The target was PTS sugar transporter subunit IIB from Dielma fastidiosa, possibly a single domain of it: MNILLCCSGGFSTSLVVSKMKEAAKQKGVDCRIWAVGEKDIDENLPKADIVMLAPQIAYRAGDFELRCRQADKKFVMIGQLDYGRCNGENILTQALEALS

The starting binder was an antibody Fv: VH: QVQLTESGPGLVAPSQSLSITCTVSGFSLTYAQIHWVRQPPGKGLEWLVVILGTGSPDYNSALKSRLSISKDNSKSQVFLKMNSLQTDDTAMYYCARGQVMEYWGQGTTLTVSS VL: DIELTQSPATLSVTPGDSVSLSCRASQSVFSVLHWYQQKSHESPRLLIKYAMVPLSGIPSRFSGSGSGTDFTLSINSVETEDFGMYFCQQSLFDEYTFGGGTKLEIK

Residues are numbered sequentially along each chain, not by an antibody convention. All structures and outcomes here were computed rather than measured, and real binding may differ.

The site spanned several target helices and a neighbouring strand. The heavy chain covered target Glu89 to Glu97. Heavy-chain Gln33 hydrogen-bonded to target Glu97, heavy-chain Arg97 formed a salt bridge with it, and heavy-chain Gln99 reached the strand at target Met77. The light chain lay against the target helix from Ala58 to Arg69, the strand residues Phe75 and Met77, and target Gln80 and Leu81.

## Mutant 1: light-chain 52

Light-chain Met52→Leu vs. the starting design, in predicted binding: advantage to the starting design. The methionine, in CDR-L2, had rested against target Gly62, whereas leucine found no stable contact. Light-chain Asp94 also lost its hydrogen bond to the backbone of target Leu81. A glycine leaves the helix surface exposed, and the shorter, branched leucine probably could not reach it. Methionine was kept.

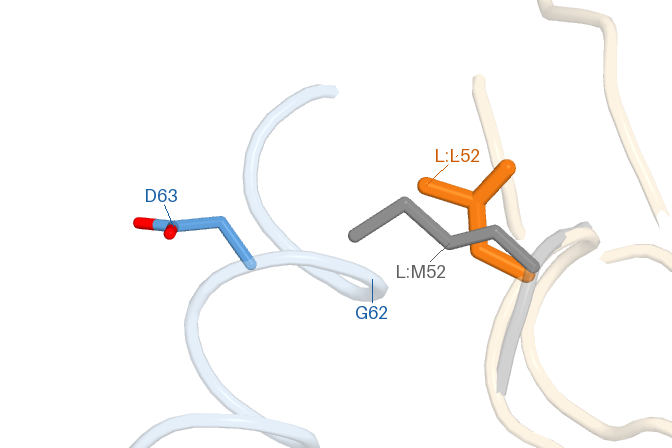
Light-chain Met52→Leu beside target Gly62 and Asp63, with the old side chain in gray, the new one in orange and the target's residues in blue. Only one of the repeated predictions is pictured each time, with dashes for its possible hydrogen bonds; only those that persist from model to model count as bonds in the text.

## Mutant 2: heavy-chain 99

Note on heavy-chain Gln99→Lys: predicted binding went down sharply. This CDR-H3 glutamine had lain against target Met77 and hydrogen-bonded to its backbone and to target Gln94. The lysine mutant could not be placed reliably, so its contacts were unknown. An amide can both donate and accept hydrogen bonds, and a longer, charged side chain that only donates was plausibly a poor substitute. The edit was dropped.

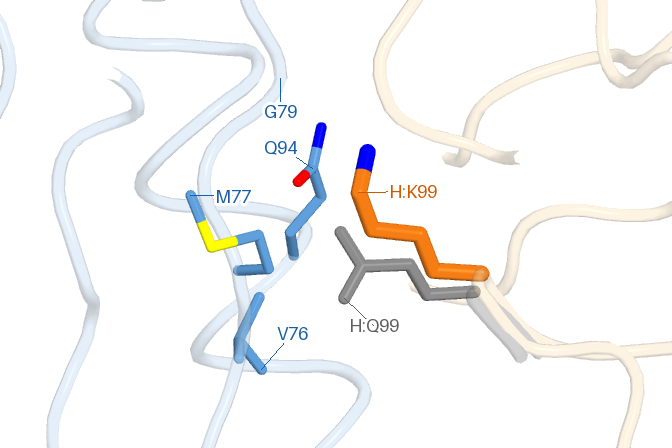
Heavy-chain Gln99→Lys with target Val76, Met77, Gly79 and Gln94.

## Mutant 3: heavy-chain 33

According to the prediction, heavy-chain Gln33→Asn made the binder far worse at holding the target. This CDR-H1 position kept its backbone hydrogen bond to target Glu97, but the side-chain hydrogen bond gave way to simple contact. Asparagine is a methylene shorter and likely could not present its amide to the carboxylate. Light-chain Val32 gained contact with target Met77, but light-chain Phe93 left target Gln80 and light-chain Asp94 lost its hydrogen bond to target Leu81. Glutamine stayed.

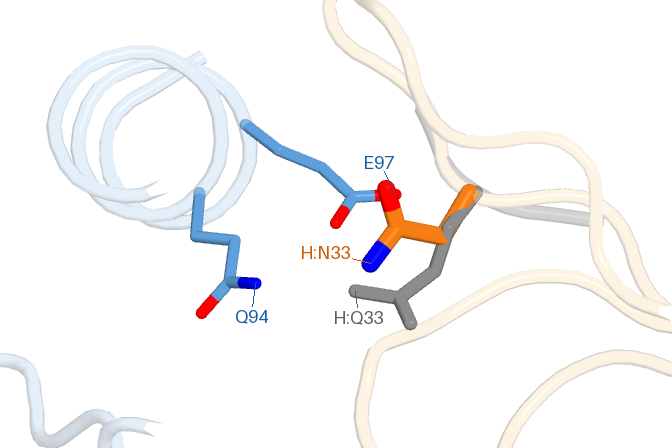
Heavy-chain Gln33→Asn with target Gln94 and Glu97.

## Mutant 4: heavy-chain 99

Due to heavy-chain Gln99→Phe, the modelled interaction was severely undermined. No dependable bound arrangement emerged. A phenyl ring cannot replace the glutamine's hydrogen bonds to target Met77 and Gln94. Together with the lysine result, this suggested a need for a well-fitted, neutral polar group, despite the hydrophobic methionine nearby. The edit was discarded.

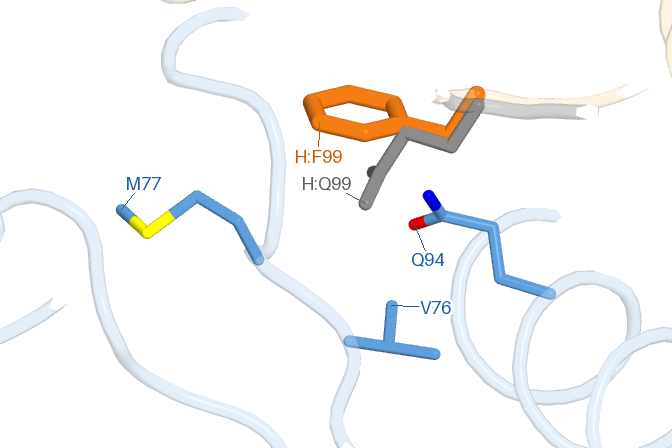
Heavy-chain Gln99→Phe with target Val76, Met77 and Gln94.

## Mutant 5: heavy-chain 52

The binder with heavy-chain Leu52→Gln was a stronger predicted hit than the starting design. Leucine, in CDR-H2, had only leaned on target Asn90. Glutamine kept that contact and added a hydrogen bond to target Gln94, so an amide appeared to suit this polar patch better than a hydrocarbon.

Across the interface, light-chain Ser31, Val32 and Met52 gained contact with target Tyr59, Met77 and Leu66, respectively, although light-chain Asp94 lost its hydrogen bond to target Leu81. This mutant became the best design so far.

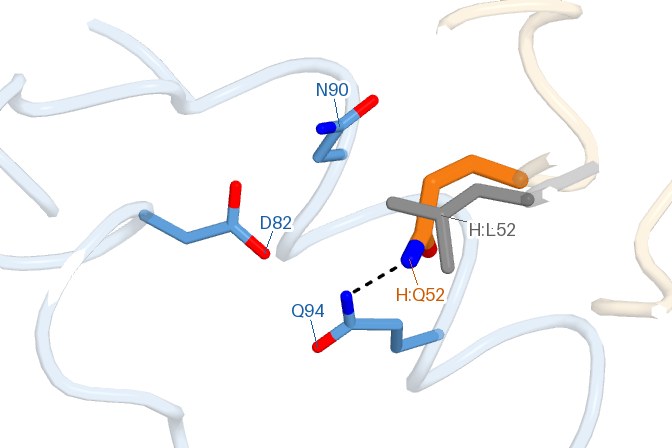
Heavy-chain Leu52→Gln with target Asp82, Asn90 and Gln94.

## Mutant 6: CDR-H1, H3 and L1

The combination of heavy-chain Tyr31→Val, Gln33→Ser and Gln99→Asn with light-chain Phe30→Val was a large loss for predicted binding. Heavy-chain Ser33 preserved the hydrogen bonds to target Glu97, and light-chain Val30 still met target Ala58 and Tyr59. However, heavy-chain Val31 no longer reached target Thr93, and heavy-chain Asn99 lost its hold on target Met77. Heavy-chain Gln52 also slipped off target Asn90, and light-chain Ser31 off target Tyr59. Shortening heavy-chain 99 was a plausible cause, but the edits could not be separated. None was kept.

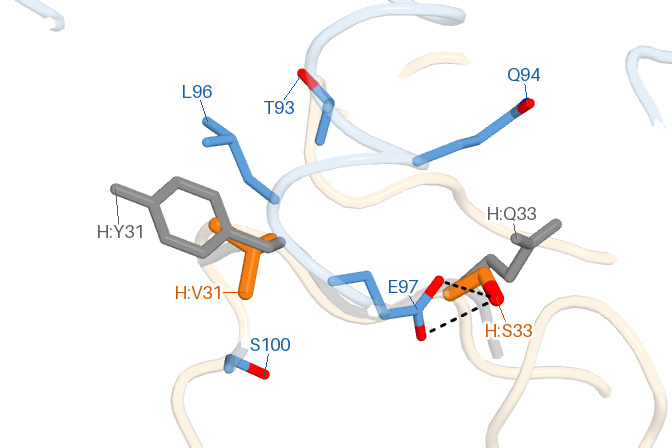
Heavy-chain Tyr31→Val and Gln33→Ser with target Thr93, Gln94, Leu96 and Glu97.

## Mutant 7: light-chain 50

Light-chain Tyr50→Phe vs. the best design so far, in predicted binding: a tie. Either ring at this CDR-L2 position sat against target Ala61, Glu65, Phe75 and Met77, bridging helix and strand. The ring therefore seemed to do the work, with little help from the hydroxyl. Tyrosine was retained.

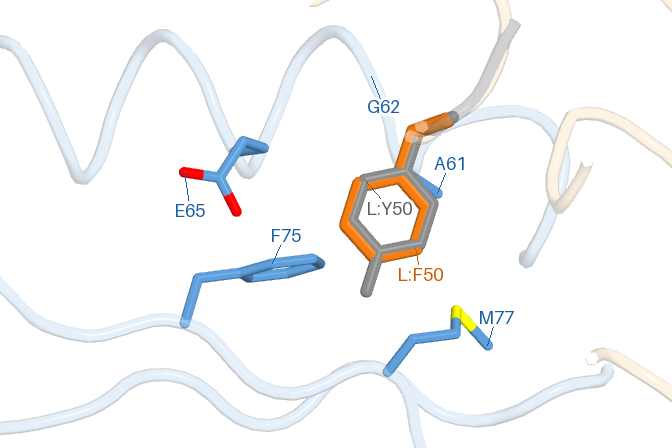
Light-chain Tyr50→Phe with target Ala61, Glu65, Phe75 and Met77.

## Mutant 8: the heavy-chain CDRs and CDR-L2

Note on heavy-chain Ala32→His, Thr54→Asn and Gln99→Phe with light-chain Tyr50→Trp: computed binding fell steeply. The complex was too uncertain for new contacts to be read. Previously, heavy-chain Ala32 had grazed target Glu97, while heavy-chain Thr54 had nestled among target Glu89, Asn90 and Thr93 and hydrogen-bonded to the asparagine. Heavy-chain Gln99→Phe had already been very damaging alone, so the result said little about the other edits, including the larger light-chain ring. All were dropped.

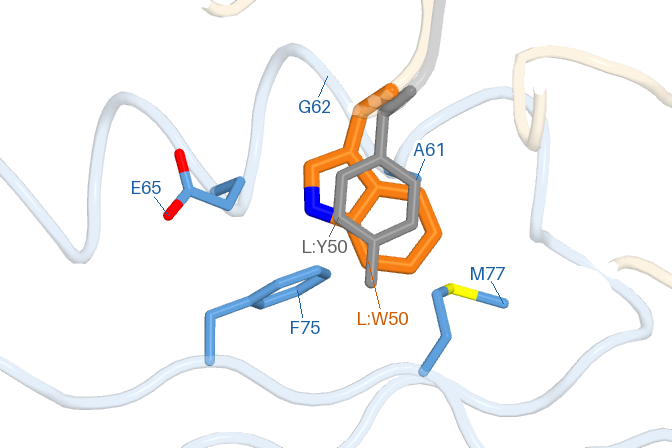
Light-chain Tyr50→Trp with target Ala61, Glu65, Phe75 and Met77.

## Mutant 9: CDR-H1, L1 and L3

According to the prediction, heavy-chain Tyr31→Asn and Ala32→Trp with light-chain Phe30→Trp and Asp94→Asn left the binder much worse at holding the target. The original heavy-chain pair had sat by target Glu97, and the light-chain pair by target Tyr59 and Leu81, respectively. The mutant had no trustworthy placement. The bulky tryptophans may have crowded the interface, but no contacts were available to test that idea. The set was discarded.

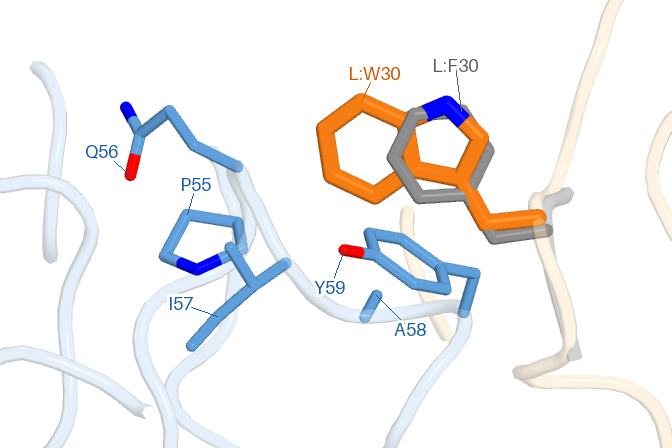
Light-chain Phe30→Trp with target Pro55 through Tyr59.

## Mutant 10: heavy-chain 33

Due to heavy-chain Gln33→Asn, now made alongside heavy-chain Gln52, the predicted interaction was undermined. As in mutant 3, the backbone hydrogen bond to target Glu97 survived and the side-chain one disappeared. Heavy-chain Gln52 gained a hydrogen bond to target Asp82, which may explain why the penalty was milder this time. Glutamine again stayed at heavy-chain 33.

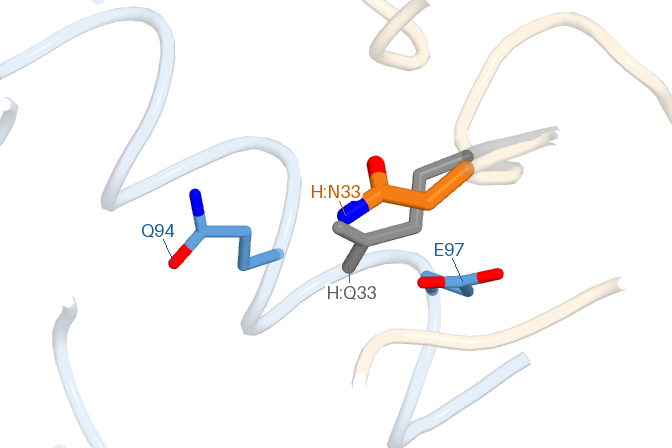
Heavy-chain Gln33→Asn beside target Gln94 and Glu97.

## Mutant 11: heavy-chain 56

The binder with heavy-chain Ser56→Leu was a weaker predicted hit than the best design so far. The CDR-H2 serine had only brushed target Asn90, and leucine made similarly faint contact with target Arg85, Asn87 and Asn90. These contacts did not really explain the loss, though a hydrophobic group among polar residues may be unfavorable. Serine was kept.

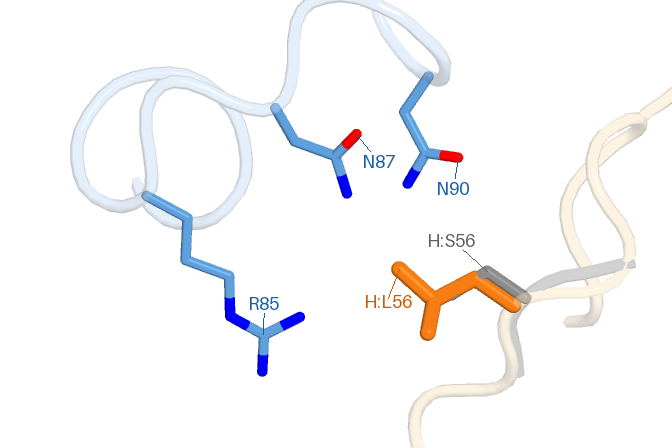
Heavy-chain Ser56→Leu with target Arg85, Asn87 and Asn90.

## Mutant 12: light-chain 50

Light-chain Tyr50→Gln was a major loss for modelled binding. Without the ring that had covered target Ala61, Glu65, Phe75 and Met77, the binder could not be positioned with confidence. Since phenylalanine had been tolerated, this largely nonpolar patch probably needed a broad hydrophobic face, which a flexible amide lacks. The edit was dropped.

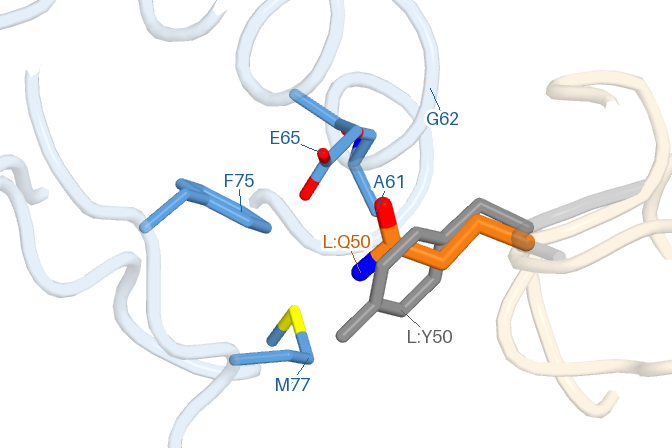
Light-chain Tyr50→Gln, laid onto the earlier design's pose, with target Ala61, Glu65, Phe75 and Met77.

## Mutant 13: light-chain 31

Light-chain Ser31→Tyr vs. the best design so far, in predicted binding: a wide advantage to the existing design. The CDR-L1 serine had touched target Tyr59 and hydrogen-bonded to its backbone. Tyrosine contacted target Tyr59 and Gly62 but lacked that bond. Heavy-chain Gln52 also lost contact with target Asn90, and light-chain Met52 with target Leu66, suggesting that bulk here disturbed the seating of both chains. Serine stayed.

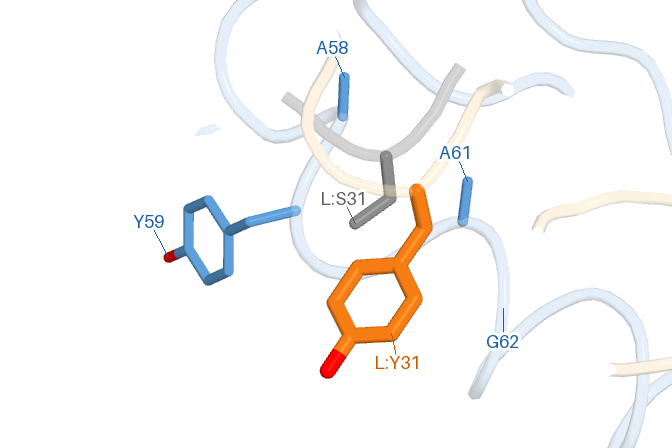
Light-chain Ser31→Tyr with target Ala58, Tyr59, Ala61 and Gly62.

## Mutant 14: light-chain 30

Note on light-chain Phe30→Gly: predicted binding went up. Glycine gave up most of the ring's contact with target Ala58 and Tyr59. In exchange, light-chain Ser31 formed a backbone-to-backbone hydrogen bond with target Ala58, and light-chain Leu92 settled against the same alanine. Removing the ring, or freeing the backbone, probably let CDR-L1 fit the helix more closely. A side chain in contact with the target can evidently still obstruct a better arrangement. This mutant became the best design so far.

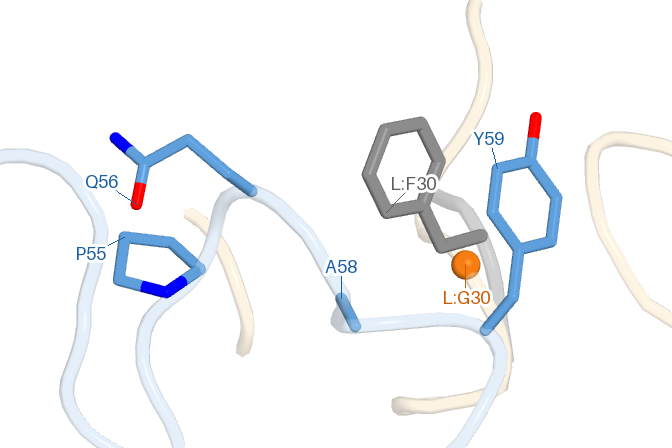
Light-chain Phe30→Gly with target Pro55, Gln56, Ala58 and Tyr59.

## Mutant 15: CDR-H2 and L3

According to the prediction, heavy-chain Ser56→Pro and Asp58→Ile with light-chain Leu92→Lys and Asp94→Pro made the binder far worse at holding the target. Light-chain Leu92 had pressed against target Pro55 and Ala58 and shared a backbone hydrogen bond with target Gln80, whereas lysine only skimmed them. Light-chain Pro94 still met target Leu81.

The edited heavy-chain positions had made little contact, yet heavy-chain Gln33 lost its side-chain bond to target Glu97, and heavy-chain Gln52 let go of target Asn90 and Gln94. The damage could not be assigned to any single edit, and none was kept.

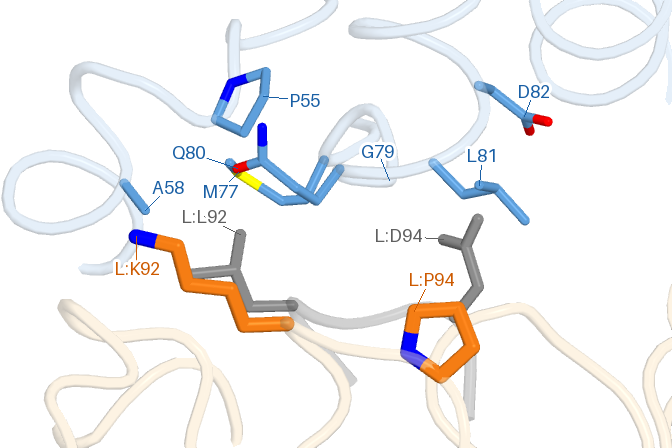
Light-chain Leu92→Lys and Asp94→Pro with target Pro55, Ala58, Gln80 and Leu81.

## Mutant 16: CDR-H1, H3, L1 and L3

Due to heavy-chain Tyr31→Ile and Met101→Ile with light-chain Ser31→Thr and Asp94→Tyr, the modelled interaction was reinforced. Light-chain Thr31 kept the serine's contacts and extended its side-chain hydrogen bonding to the backbones of target Ala58, Ala61 and Gly62. Its methyl group may have helped orient the hydroxyl.

Heavy-chain Ile31 held target Leu96 and Glu97 but not Thr93, heavy-chain 101 still had no stable contact, and light-chain Tyr94 lay on target Leu81 as aspartate had. Heavy-chain Ala32 and Gln99 gained contact with target Glu97 and Gln94, respectively, while light-chain Met52 left target Leu66. The gain belonged to the set as a whole, and all four edits were carried forward.

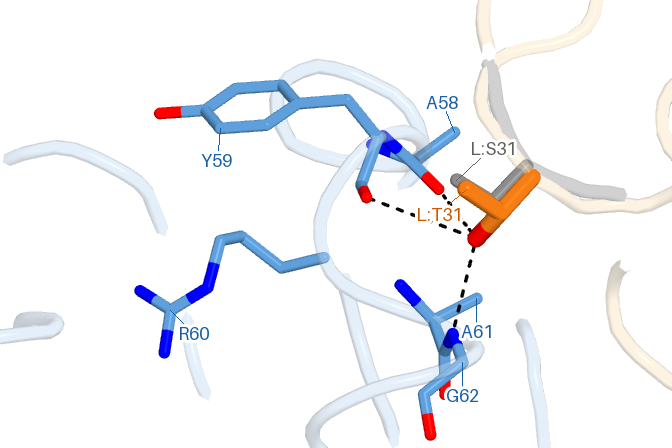
Light-chain Ser31→Thr with target Ala58 through Gly62.

## Mutant 17: light-chain 31

The binder with light-chain Thr31→Ile was a far weaker predicted hit than the best design so far. Isoleucine touched target Ala61 and Gly62 but lost all the threonine's hydrogen bonds. Heavy-chain Ile31 and Ala32 came away from target Glu97, and heavy-chain Asp58 lost a salt bridge with target Arg85, although light-chain Val53 gained contact with target Arg69. Threonine and isoleucine are both β-branched, so the missing hydroxyl, perhaps with the added bulk, was the likely cause. Threonine was kept.

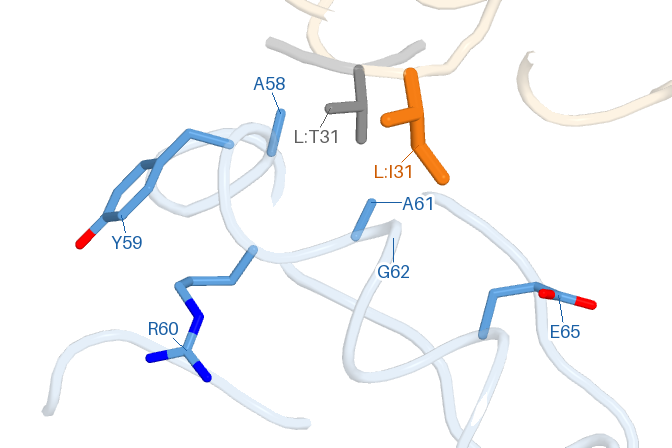
Light-chain Thr31→Ile with target Ala58 through Gly62 and Glu65.

## The final design

Mutant 16 was the best overall, with far better predicted binding than the start. It carried heavy-chain Tyr31→Ile, Leu52→Gln and Met101→Ile, and light-chain Phe30→Gly, Ser31→Thr and Asp94→Tyr. Its interface was modelled with confidence.

Its sequence was: VH: QVQLTESGPGLVAPSQSLSITCTVSGFSLTIAQIHWVRQPPGKGLEWLVVIQGTGSPDYNSALKSRLSISKDNSKSQVFLKMNSLQTDDTAMYYCARGQVIEYWGQGTTLTVSS VL: DIELTQSPATLSVTPGDSVSLSCRASQSVGTVLHWYQQKSHESPRLLIKYAMVPLSGIPSRFSGSGSGTDFTLSINSVETEDFGMYFCQQSLFYEYTFGGGTKLEIK

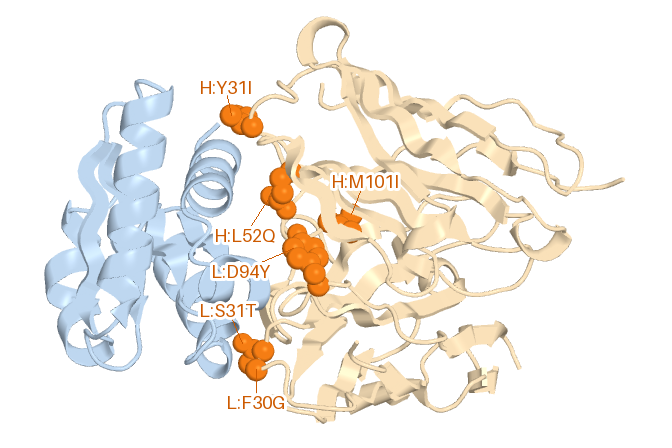
The whole final complex, with the target in pale blue, the binder in pale orange and the side chains that differ from the start as orange spheres.

## What this target wants

On the heavy-chain side, the predictions favored neutral amides with enough reach: heavy-chain Gln33 for target Glu97, heavy-chain Gln52 for target Asn90 and Gln94, and heavy-chain Gln99 for the backbone of target Met77. Heavy-chain Thr54 added a hydrogen bond to target Asn90, and heavy-chain Asp58 and Arg97 formed salt bridges with target Arg85 and Glu97, though none of these was tested alone.

On the light-chain side, they favored a close fit to target Ala58 through Gly62, with glycine at light-chain 30, a small hydroxyl side chain at light-chain 31, and methionine over leucine at light-chain 52. Light-chain 50 did best with tyrosine or phenylalanine over target Phe75 and Met77.

The predictions argued against asparagine at heavy-chain 33, leucine at heavy-chain 56, lysine or phenylalanine at heavy-chain 99, bulky residues at light-chain 31, and trading the ring at light-chain 50 for an amide.